# Fitting a minibinder to a phytoplasma DUF2963 protein

A tyrosine with serines for neighbours forms a small polar island on an otherwise largely hydrophobic sheet. The sheet belongs to the target, a DUF2963 domain-containing protein from Candidatus Phytoplasma solani.

Target sequence: MQKAKEYQTINYRSDGTIKSIIEFNPSTGKQVKATIFQQDGTTVDSIIEFNPSTGKQVKTTIYQPDGTTVDYITEFDPSTRKIVKATIFQQDGKTIDYIIESDPNTGNVFKSTYYQQDGTTVDFISDFDPSTGELVKTTFYQSDGTISDIINY

Starting minibinder, 71 residues: MIYDGPEYILPWKDKDGKPYLIVLLPKKGRADPEKVEELIEKIEKTEDVDEVIEIMKDFLKENPNYTIRLI

Co-folded model of the target and the binder:
Amino acid sequence: MQKAKEYQTINYRSDGTIKSIIEFNPSTGKQVKATIFQQDGTTVDSIIEFNPSTGKQVKTTIYQPDGTTVDYITEFDPSTRKIVKATIFQQDGKTIDYIIESDPNTGNVFKSTYYQQDGTTVDFISDFDPSTGELVKTTFYQSDGTISDIINY
Amino acid sequence: MIYDGPEYILPWKDKDGKPYLIVLLPKKGRADPEKVEELIEKIEKTEDVDEVIEIMKDFLKENPNYTIRLI
Repeated sequence: MQKAKEYQTINYRSDGTIKSIIEFNPSTGKQVKATIFQQDGTTVDSIIEFNPSTGKQVKTTIYQPDGTTVDYITEFDPSTRKIVKATIFQQDGKTIDYIIESDPNTGNVFKSTYYQQDGTTVDFISDFDPSTGELVKTTFYQSDGTISDIINY
Repeated sequence: MIYDGPEYILPWKDKDGKPYLIVLLPKKGRADPEKVEELIEKIEKTEDVDEVIEIMKDFLKENPNYTIRLI
């Protein structure tokens, strides 16, 4: 068993169930993956992926209670550690419900995109001022992709 | 600022600096800006994620026409 390939730690809750399993890059000693378990210690809650060179969080996948169906995914800027994108799925864990995009420096949301049930036809898009975080404009779409309304705030 | 938007999205950090997004979406219509402001003020007064979850639950009890997600 090569030392580099076997780097992981298991963290336990006070009741003895597994809280998390952390995997490390054997070359750098930095975290590369964390599996977070639900209270039962066996059903996955989330998976955190890290940049193998810096050990900084880059992506988190959150699962529904079944531990296998994706609920949402967040992506992070490695320099600022702020959320830059959140993708929320519908109940099937495959069809997109909405996407939120954030400025990596301020952490302010600058855009949200909400989809209709098909996960591809836009329902509405909101634009926010990235410096203030304030809602600037919402564009509503019809099912055929044409604009049905625009609200300027 | 009072606005009649379809959603409200609040960036928030817990006591350890872990970032979250709080996404508030009415099931129908537009968010009530006074209710949204009141909710946000309560959330911004704490850095405890368990307290935020309780604030969200209390809000949904009084306002069942909304969904709130902590991301």

All structures and binding outcomes here are computer predictions, not measurements.

At the start, binder Glu7 lies against that tyrosine, target Tyr114, and hydrogen-bonds to target Ser112 and Ser126. Binder Tyr3, Pro6, Ile9, Pro19, Leu21, Val23, Leu25 and Ile71 supply nonpolar contacts, while Arg69 pairs with target Asp71. Each mutant is built from, and compared with, the baseline, meaning the best design so far. Mutations always refer to the binder.

## Mutant 1

Problem: Does Glu7Gly + Ile22Lys + Arg69Phe improve affinity for the target?

Solution: No, predicted affinity drops sharply, and no reliable binding geometry emerges. Glycine cannot make the loop glutamate's hydrogen bonds to the target serines, and phenylalanine in strand 3 cannot form a salt bridge with target Asp71. Ile22, in strand 2, has no lasting target contact, though a charge there might disturb the fold. The three effects cannot be separated.

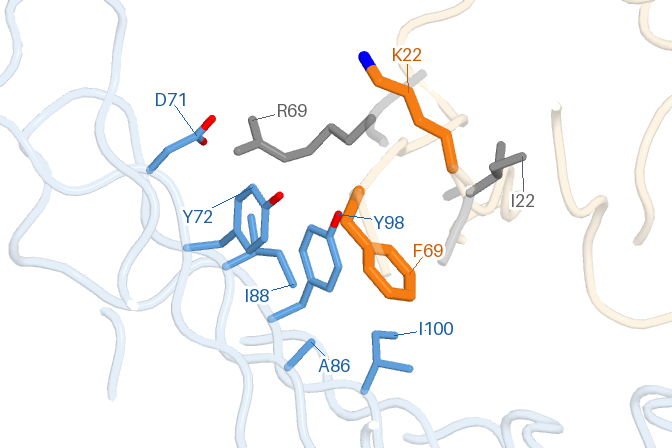
Arg69Phe and Ile22Lys with target Asp71, Tyr72 and Ile88, showing old side chains in gray, new ones in orange and target residues in blue. The close-ups each come from a single predicted structure, whose polar contacts are dashed; a bond that most other predictions lack is treated as absent in the text.

## Mutant 2

Problem: Is Arg30Met bad news for binding?

Solution: Yes, the prediction is very bad news. Binder Arg30, in a loop, only grazes target Phe140 and Ile151, yet with methionine the binder has no trustworthy placement. Such light contact does not explain so large a loss.

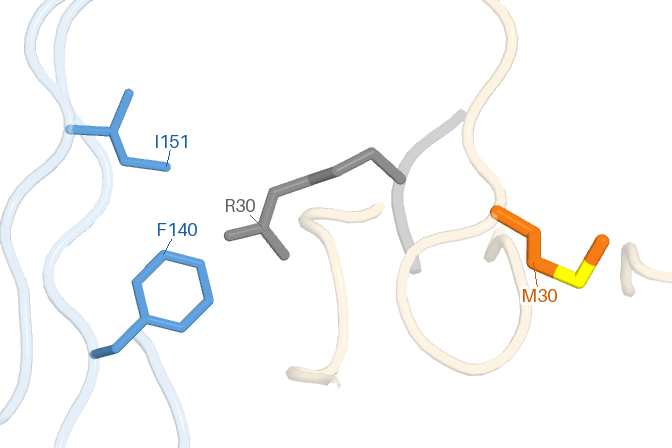
Arg30Met, overlaid on the baseline pose, beside target Phe140 and Ile151.

## Mutant 3

Problem: After Gly5Tyr, how well does this binder bind?

Solution: Much less well than before, according to the prediction. Binder Gly5 brushes target Leu135 and Tyr153 from the N-terminal loop, and the mutant's position on the target is uncertain. In this sequence context, the loop may struggle to accommodate a bulky ring in place of flexible glycine.

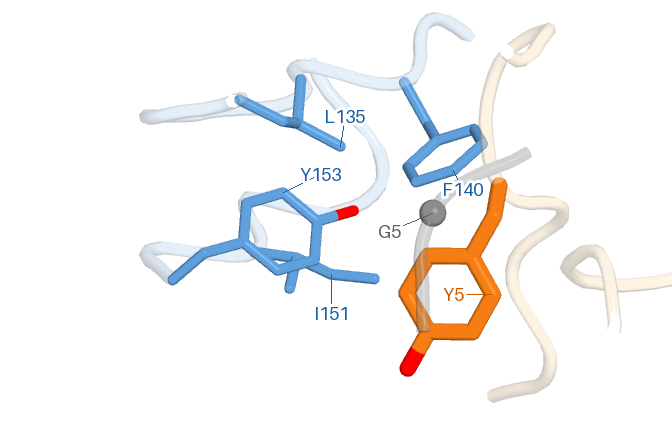
Gly5Tyr, overlaid on the baseline pose, near target Leu135 and Tyr153.

## Mutant 4

Problem: How would you characterise the impact of Glu7Leu + Ile9Phe + Arg69Lys on the bound state?

Solution: The modelled bound state is strongly destabilised and poorly defined. Leucine offers the target serines no hydrogen-bond partner. Phenylalanine adds bulk in strand 1, where Ile9 meets target Ile100 and Val109, and lysine keeps the charge facing target Asp71 but shortens its reach. Any of these could contribute.

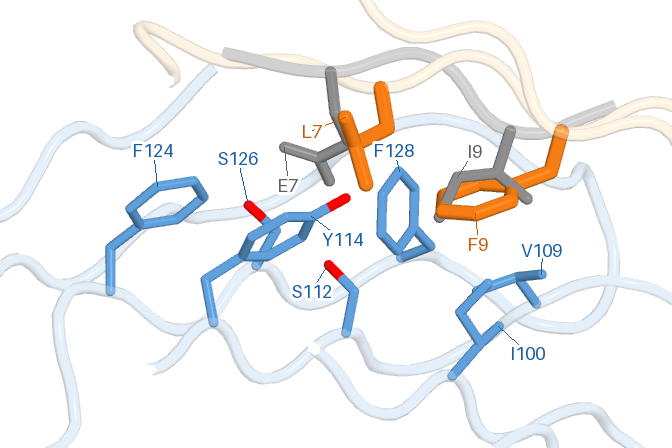
Ile9Phe and Glu7Leu with target Ile100, Val109, Ser112, Tyr114 and Ser126.

## Mutant 5

Problem: Would Asp4Glu be a step backward?

Solution: Yes, predicted binding worsens greatly. Binder Asp4 skims target Ile151 and Tyr153 from the N-terminal loop. Glutamate keeps the charge and adds just one methylene, yet the binder no longer docks convincingly. The contacts give no clear reason.

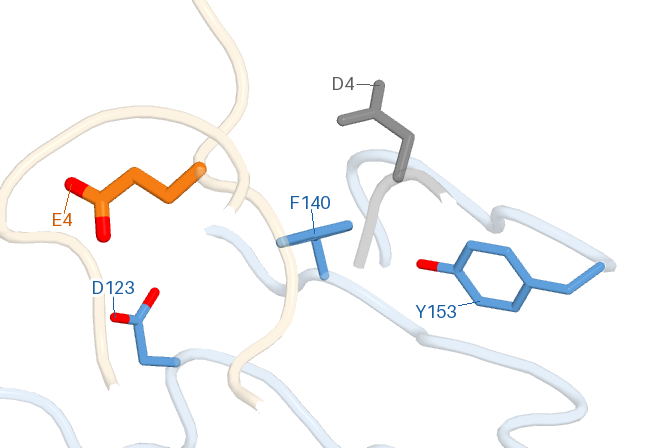
Asp4Glu, overlaid on the baseline pose, with target Asp123, Phe140 and Tyr153.

## Mutant 6

Problem: Is Ile9Val likely to make the binder stickier toward the target?

Solution: No, it is predicted to be less sticky. Binder Ile9 rests on target Ile100 and Val109. Valine is similarly branched but one carbon smaller, so it may fill this hydrophobic patch less completely, although its placement is too uncertain to confirm that.

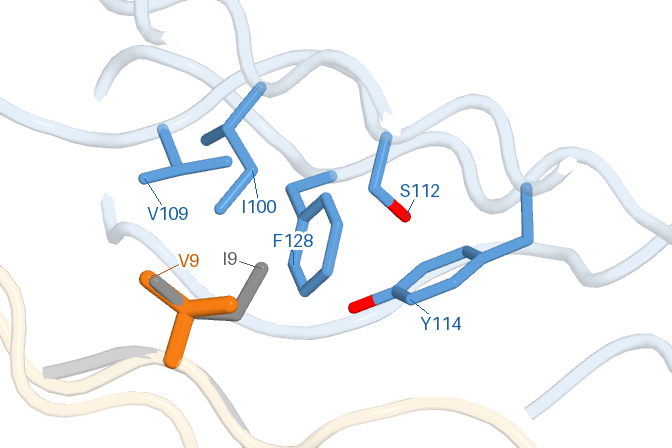
Ile9Val, overlaid on the baseline pose, facing target Ile100 and Val109.

## Mutant 7

Problem: Can you tell whether Glu7Thr improves affinity?

Solution: It does not: computed affinity falls steeply, with no dependable bound arrangement. Threonine can hydrogen-bond, but it is neutral and shorter than glutamate. Polarity alone therefore seems insufficient, and engaging target Ser112 and Ser126 probably takes glutamate's length, its carboxylate, or both.

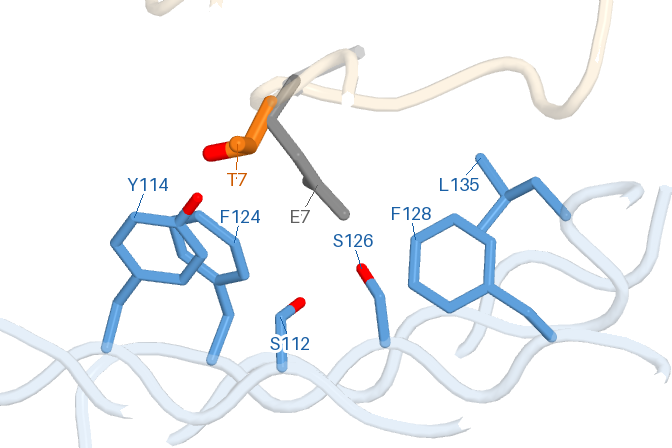
Glu7Thr, overlaid on the baseline pose, among target Ser112, Tyr114, Phe124 and Ser126.

## Mutant 8

Problem: Is Glu7Gly + Ile71Phe bad news for the binder?

Solution: Yes, predicted binding suffers badly, and the docking is unresolved. Glycine again removes the carboxylate that engages the target serines. At the end of strand 3, phenylalanine replaces an isoleucine nestled against target Tyr72 and Ile88. Losing Glu7 could suffice to explain the result, so Phe71 cannot be judged separately.

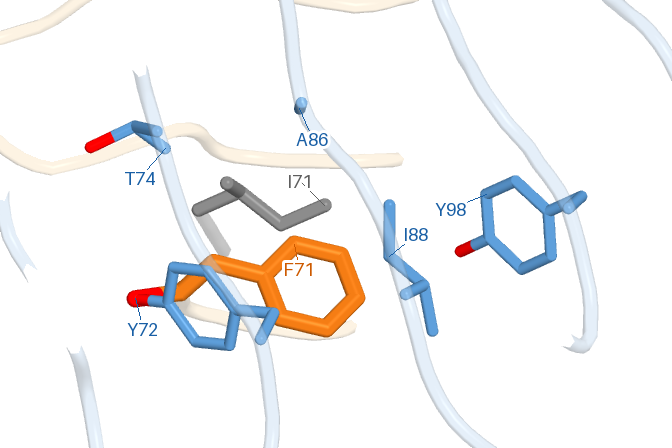
Ile71Phe with target Tyr72, Ile88 and Tyr98.

## Mutant 9

Problem: How well does the binder bind after Lys18Phe?

Solution: It is expected to bind better than before. Binder Lys18, in strand 2, has no consistent partner on the target, whereas Phe18 settles against target Phe76. Pairing the aromatic rings plausibly extends the buried hydrophobic surface. Lys18Phe is carried into the new baseline.

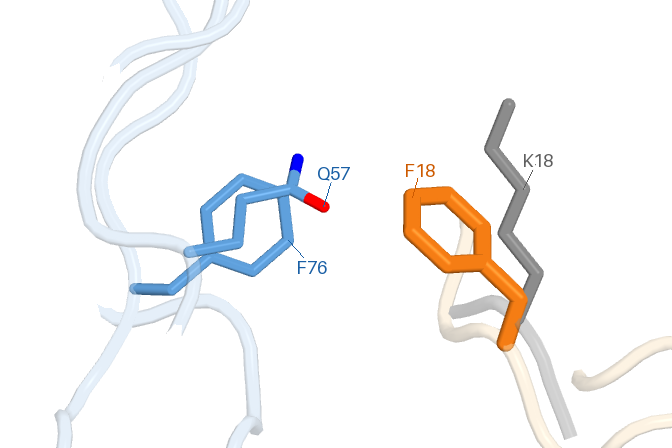
Lys18Phe with target Gln57 and Phe76.

## Mutant 10

Problem: What does Asp4Asn + Gly5Tyr + Asp50Glu do to the bound state?

Solution: The modelled bound state is stabilised, and all three mutations join the baseline. Binder Tyr5 lies against target Leu135 and Tyr153, which glycine hardly reaches. Baseline Asp4 contacts Tyr153, including through a backbone hydrogen bond, but Asn4 has no lasting contact in this model. Binder Pro6 also leaves target Thr138. Position 50, in helix 2, stays off the interface.

The tyrosine's packing is a tempting explanation, but Gly5Tyr alone fares badly in mutant 3. Its effect apparently depends on context, perhaps the neighbouring Asn4 or the added support of Phe18, and no single mutation can take the credit.

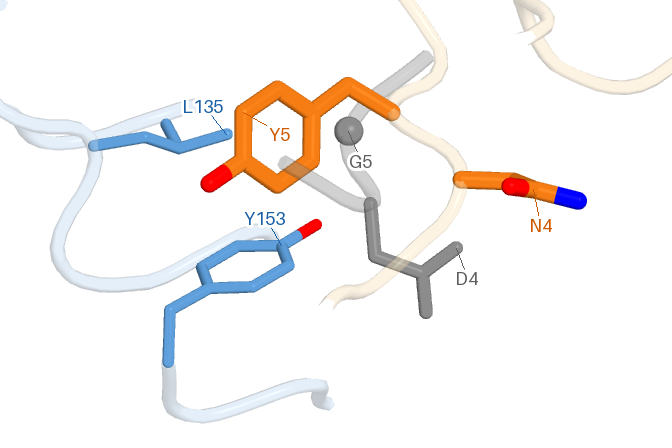
Gly5Tyr and Asp4Asn beside target Leu135 and Tyr153.

## Mutant 11

Problem: Would Leu24Ala set this binder back?

Solution: Yes, computed binding worsens. Neither side chain at this strand 2 position holds a contact with the target, but binder Pro6 loses its packing against target Phe140. Leu24 may support the binder's own fold, so that trimming it shifts the binding loop.

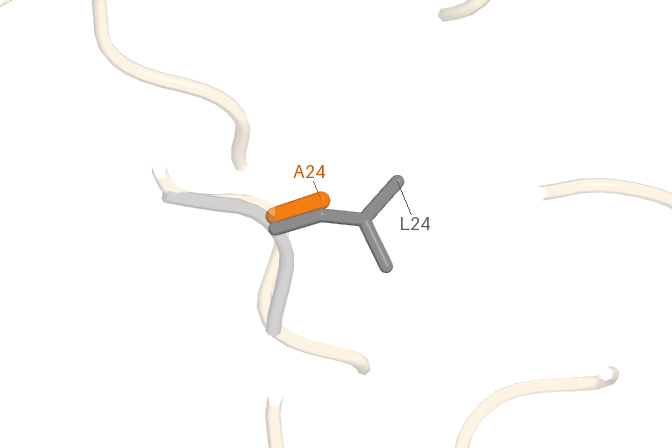
Leu24Ala, with no target residue near enough to be drawn.

## Mutant 12

Problem: Is Pro6Asp + Ile9Leu + Lys13Arg likely to make the binder stickier?

Solution: No, it is predicted to be far less sticky, with no settled position on the target. Aspartate puts a charge where the loop proline meets target Phe124 and Phe140, a poor chemical match. In strand 1, leucine changes the shape presented to target Ile100 and Val109, while arginine keeps a positive charge near target Lys82. Their shares of the loss are unknown.

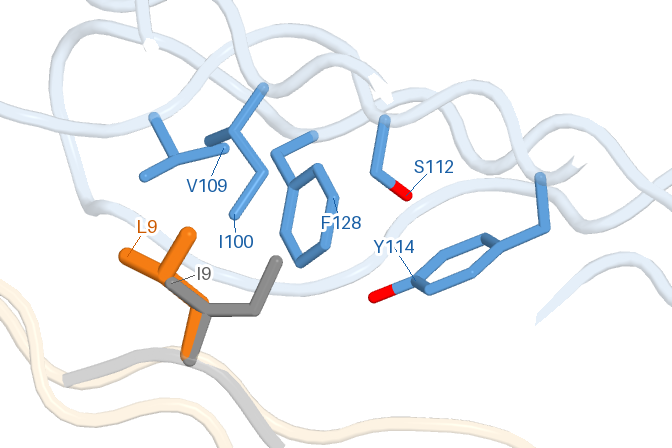
Ile9Leu, overlaid on the baseline pose, with target Ile100, Val109 and Phe128.

## Mutant 13

Problem: Does Lys13Tyr + Ile71Thr raise affinity for the target?

Solution: No, predicted affinity drops. Binder Tyr13 removes the like-charge pairing with target Lys82 but makes only glancing contact with that residue, Thr106 and Gly107. Binder Thr71 keeps target Tyr72 and loses Ile88. The lost hydrophobic packing may outweigh any electrostatic relief, though neither mutation is tested alone.

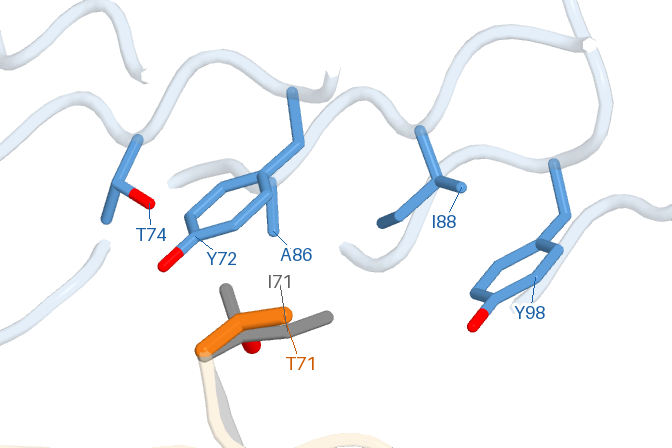
Ile71Thr with target Tyr72, Thr74 and Ile88.

## Mutant 14

Problem: Does Pro6Val + Leu21Thr spell bad news for binding?

Solution: Yes, the predicted loss is large, and no credible complex results. Valine lacks the ring that stiffens the binder loop against target Phe124 and Phe140. In strand 2, threonine brings a shorter, more polar side chain to where Leu21 covers target Ile83 and Ile100. Either change could be responsible.

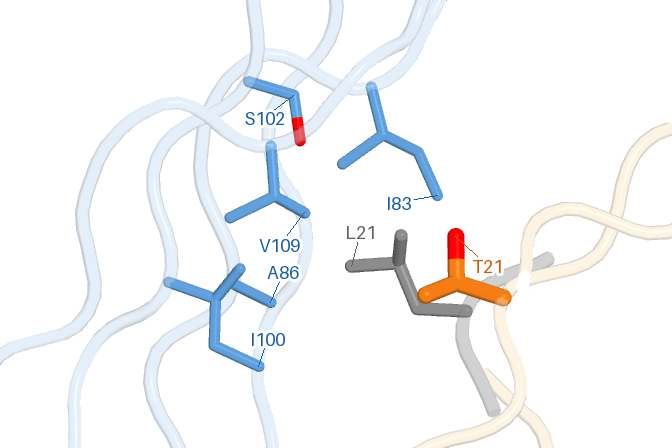
Leu21Thr with target Ile83, Ala86 and Ile100.

## Mutant 15

Problem: After Ala31Leu + Glu37Lys, how well does this binder bind?

Solution: Far better than before, by prediction, and both mutations enter the baseline. Neither loop position 31 nor position 37 in helix 1 makes sustained target contact, before or after, so the contacts do not explain the gain. Better internal packing or a more favourable charge distribution is possible, but both are conjecture.

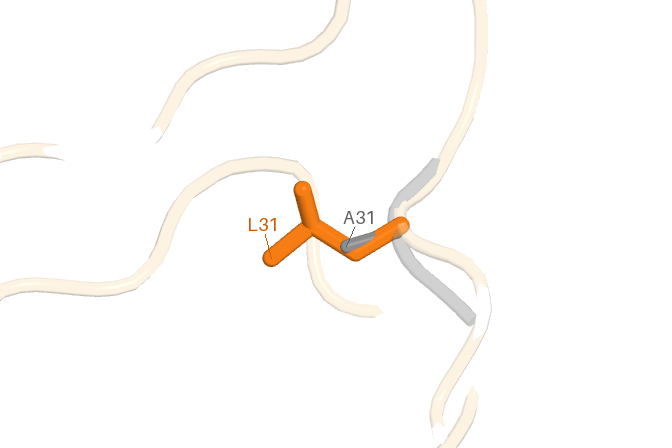
Ala31Leu, with no target residue within drawing range.

## Mutant 16

Problem: How does Pro6Leu + Ile9Leu affect the bound state?

Solution: The computed bound state is greatly destabilised. Binder Leu6 still meets target Phe124 and Phe140, but Leu9 contacts target Phe128 instead of Ile100 and Val109. Binder Tyr5 loses target Leu135 and Tyr153. Binder Asn4 gives up the backbone hydrogen bond to Tyr153 that it has in the current baseline, and instead touches Leu135 and hydrogen-bonds to target Ser126 and Thr138. The loop appears to rearrange, and its new contacts evidently do not compensate.

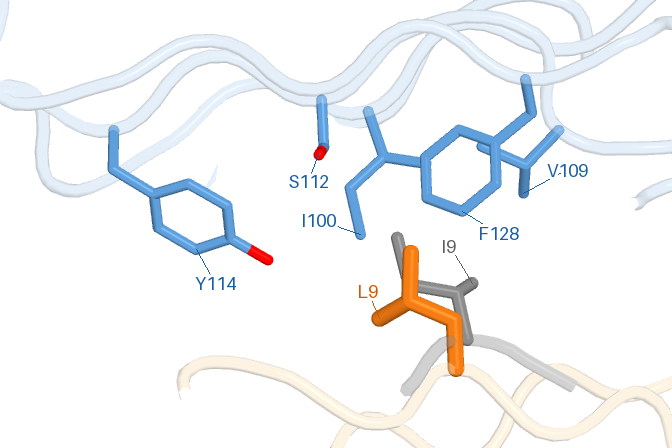
Ile9Leu among target Ile100, Val109 and Phe128.

## Mutant 17

Problem: Would Glu7Leu be a step backward?

Solution: Yes, predicted binding becomes much worse. Baseline Glu7 hydrogen-bonds to target Ser112, Tyr114 and Ser126, whereas Leu7 merely grazes the serines and target Phe124. Elsewhere, binder Leu21 gains target Val109, but binder Pro19 loses target Phe76 and Ile83. This single mutation suggests that a hydrophobic side chain cannot stand in for a carboxylate among these hydroxyl groups.

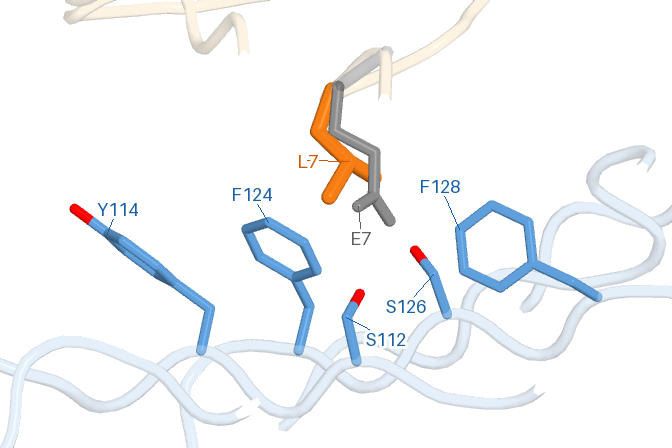
Glu7Leu with target Ser112, Tyr114, Phe124 and Ser126.

## The best design

The best design is mutant 15, which differs from the start by Asp4Asn + Gly5Tyr + Lys18Phe + Ala31Leu + Glu37Lys + Asp50Glu. It is predicted to bind far better than the starting design, through a confidently modelled interface.

Final sequence: MIYNYPEYILPWKDKDGFPYLIVLLPKKGRLDPEKVKELIEKIEKTEDVEEVIEIMKDFLKENPNYTIRLI

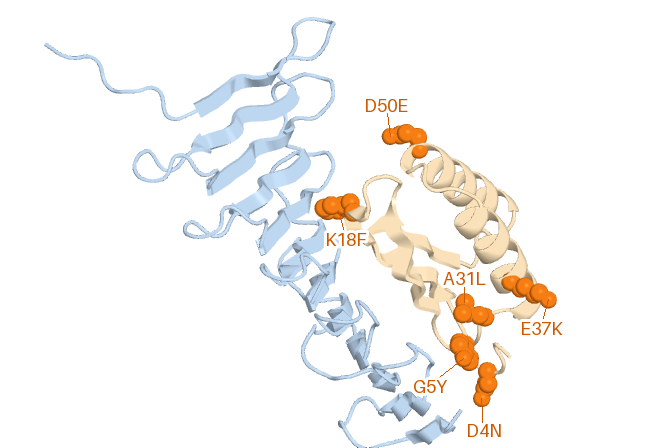
The whole final complex, with the target in pale blue, the binder in pale orange and side chains that differ from the start as orange spheres.

## What this target wants from a binder

The predictions favour a polar anchor within broad hydrophobic packing. The anchor is binder Glu7, whose carboxylate reaches target Ser112, Tyr114 and Ser126. Every mutant replacing it fares much worse. Beside it, the models prefer proline at binder position 6, against target Phe124 and Phe140, and isoleucine at 9, against target Ile100 and Val109, although Pro6 is only ever changed alongside other residues.

Across the sheet, nonpolar binder Pro19, Leu21, Val23 and Leu25 cover target Phe76, Ile83, Tyr98, Ile100 and Tyr114. Binder Ile71 meets target Tyr72 and Ile88, and positively charged binder Arg69 pairs with target Asp71. Aromatic rings extend the interface: binder Phe18 on target Phe76 and, in a suitable context, binder Tyr5 on target Leu135 and Tyr153.

The predictions argue against shortening Ile9, lengthening Asp4 to glutamate and, less certainly, putting polar side chains at binder positions 6, 21 or 71. Residues with little or no direct contact deserve care too: the models favour keeping binder Leu24 and Arg30, which ends up against target Phe140, and adopting Leu31 and Lys37 together.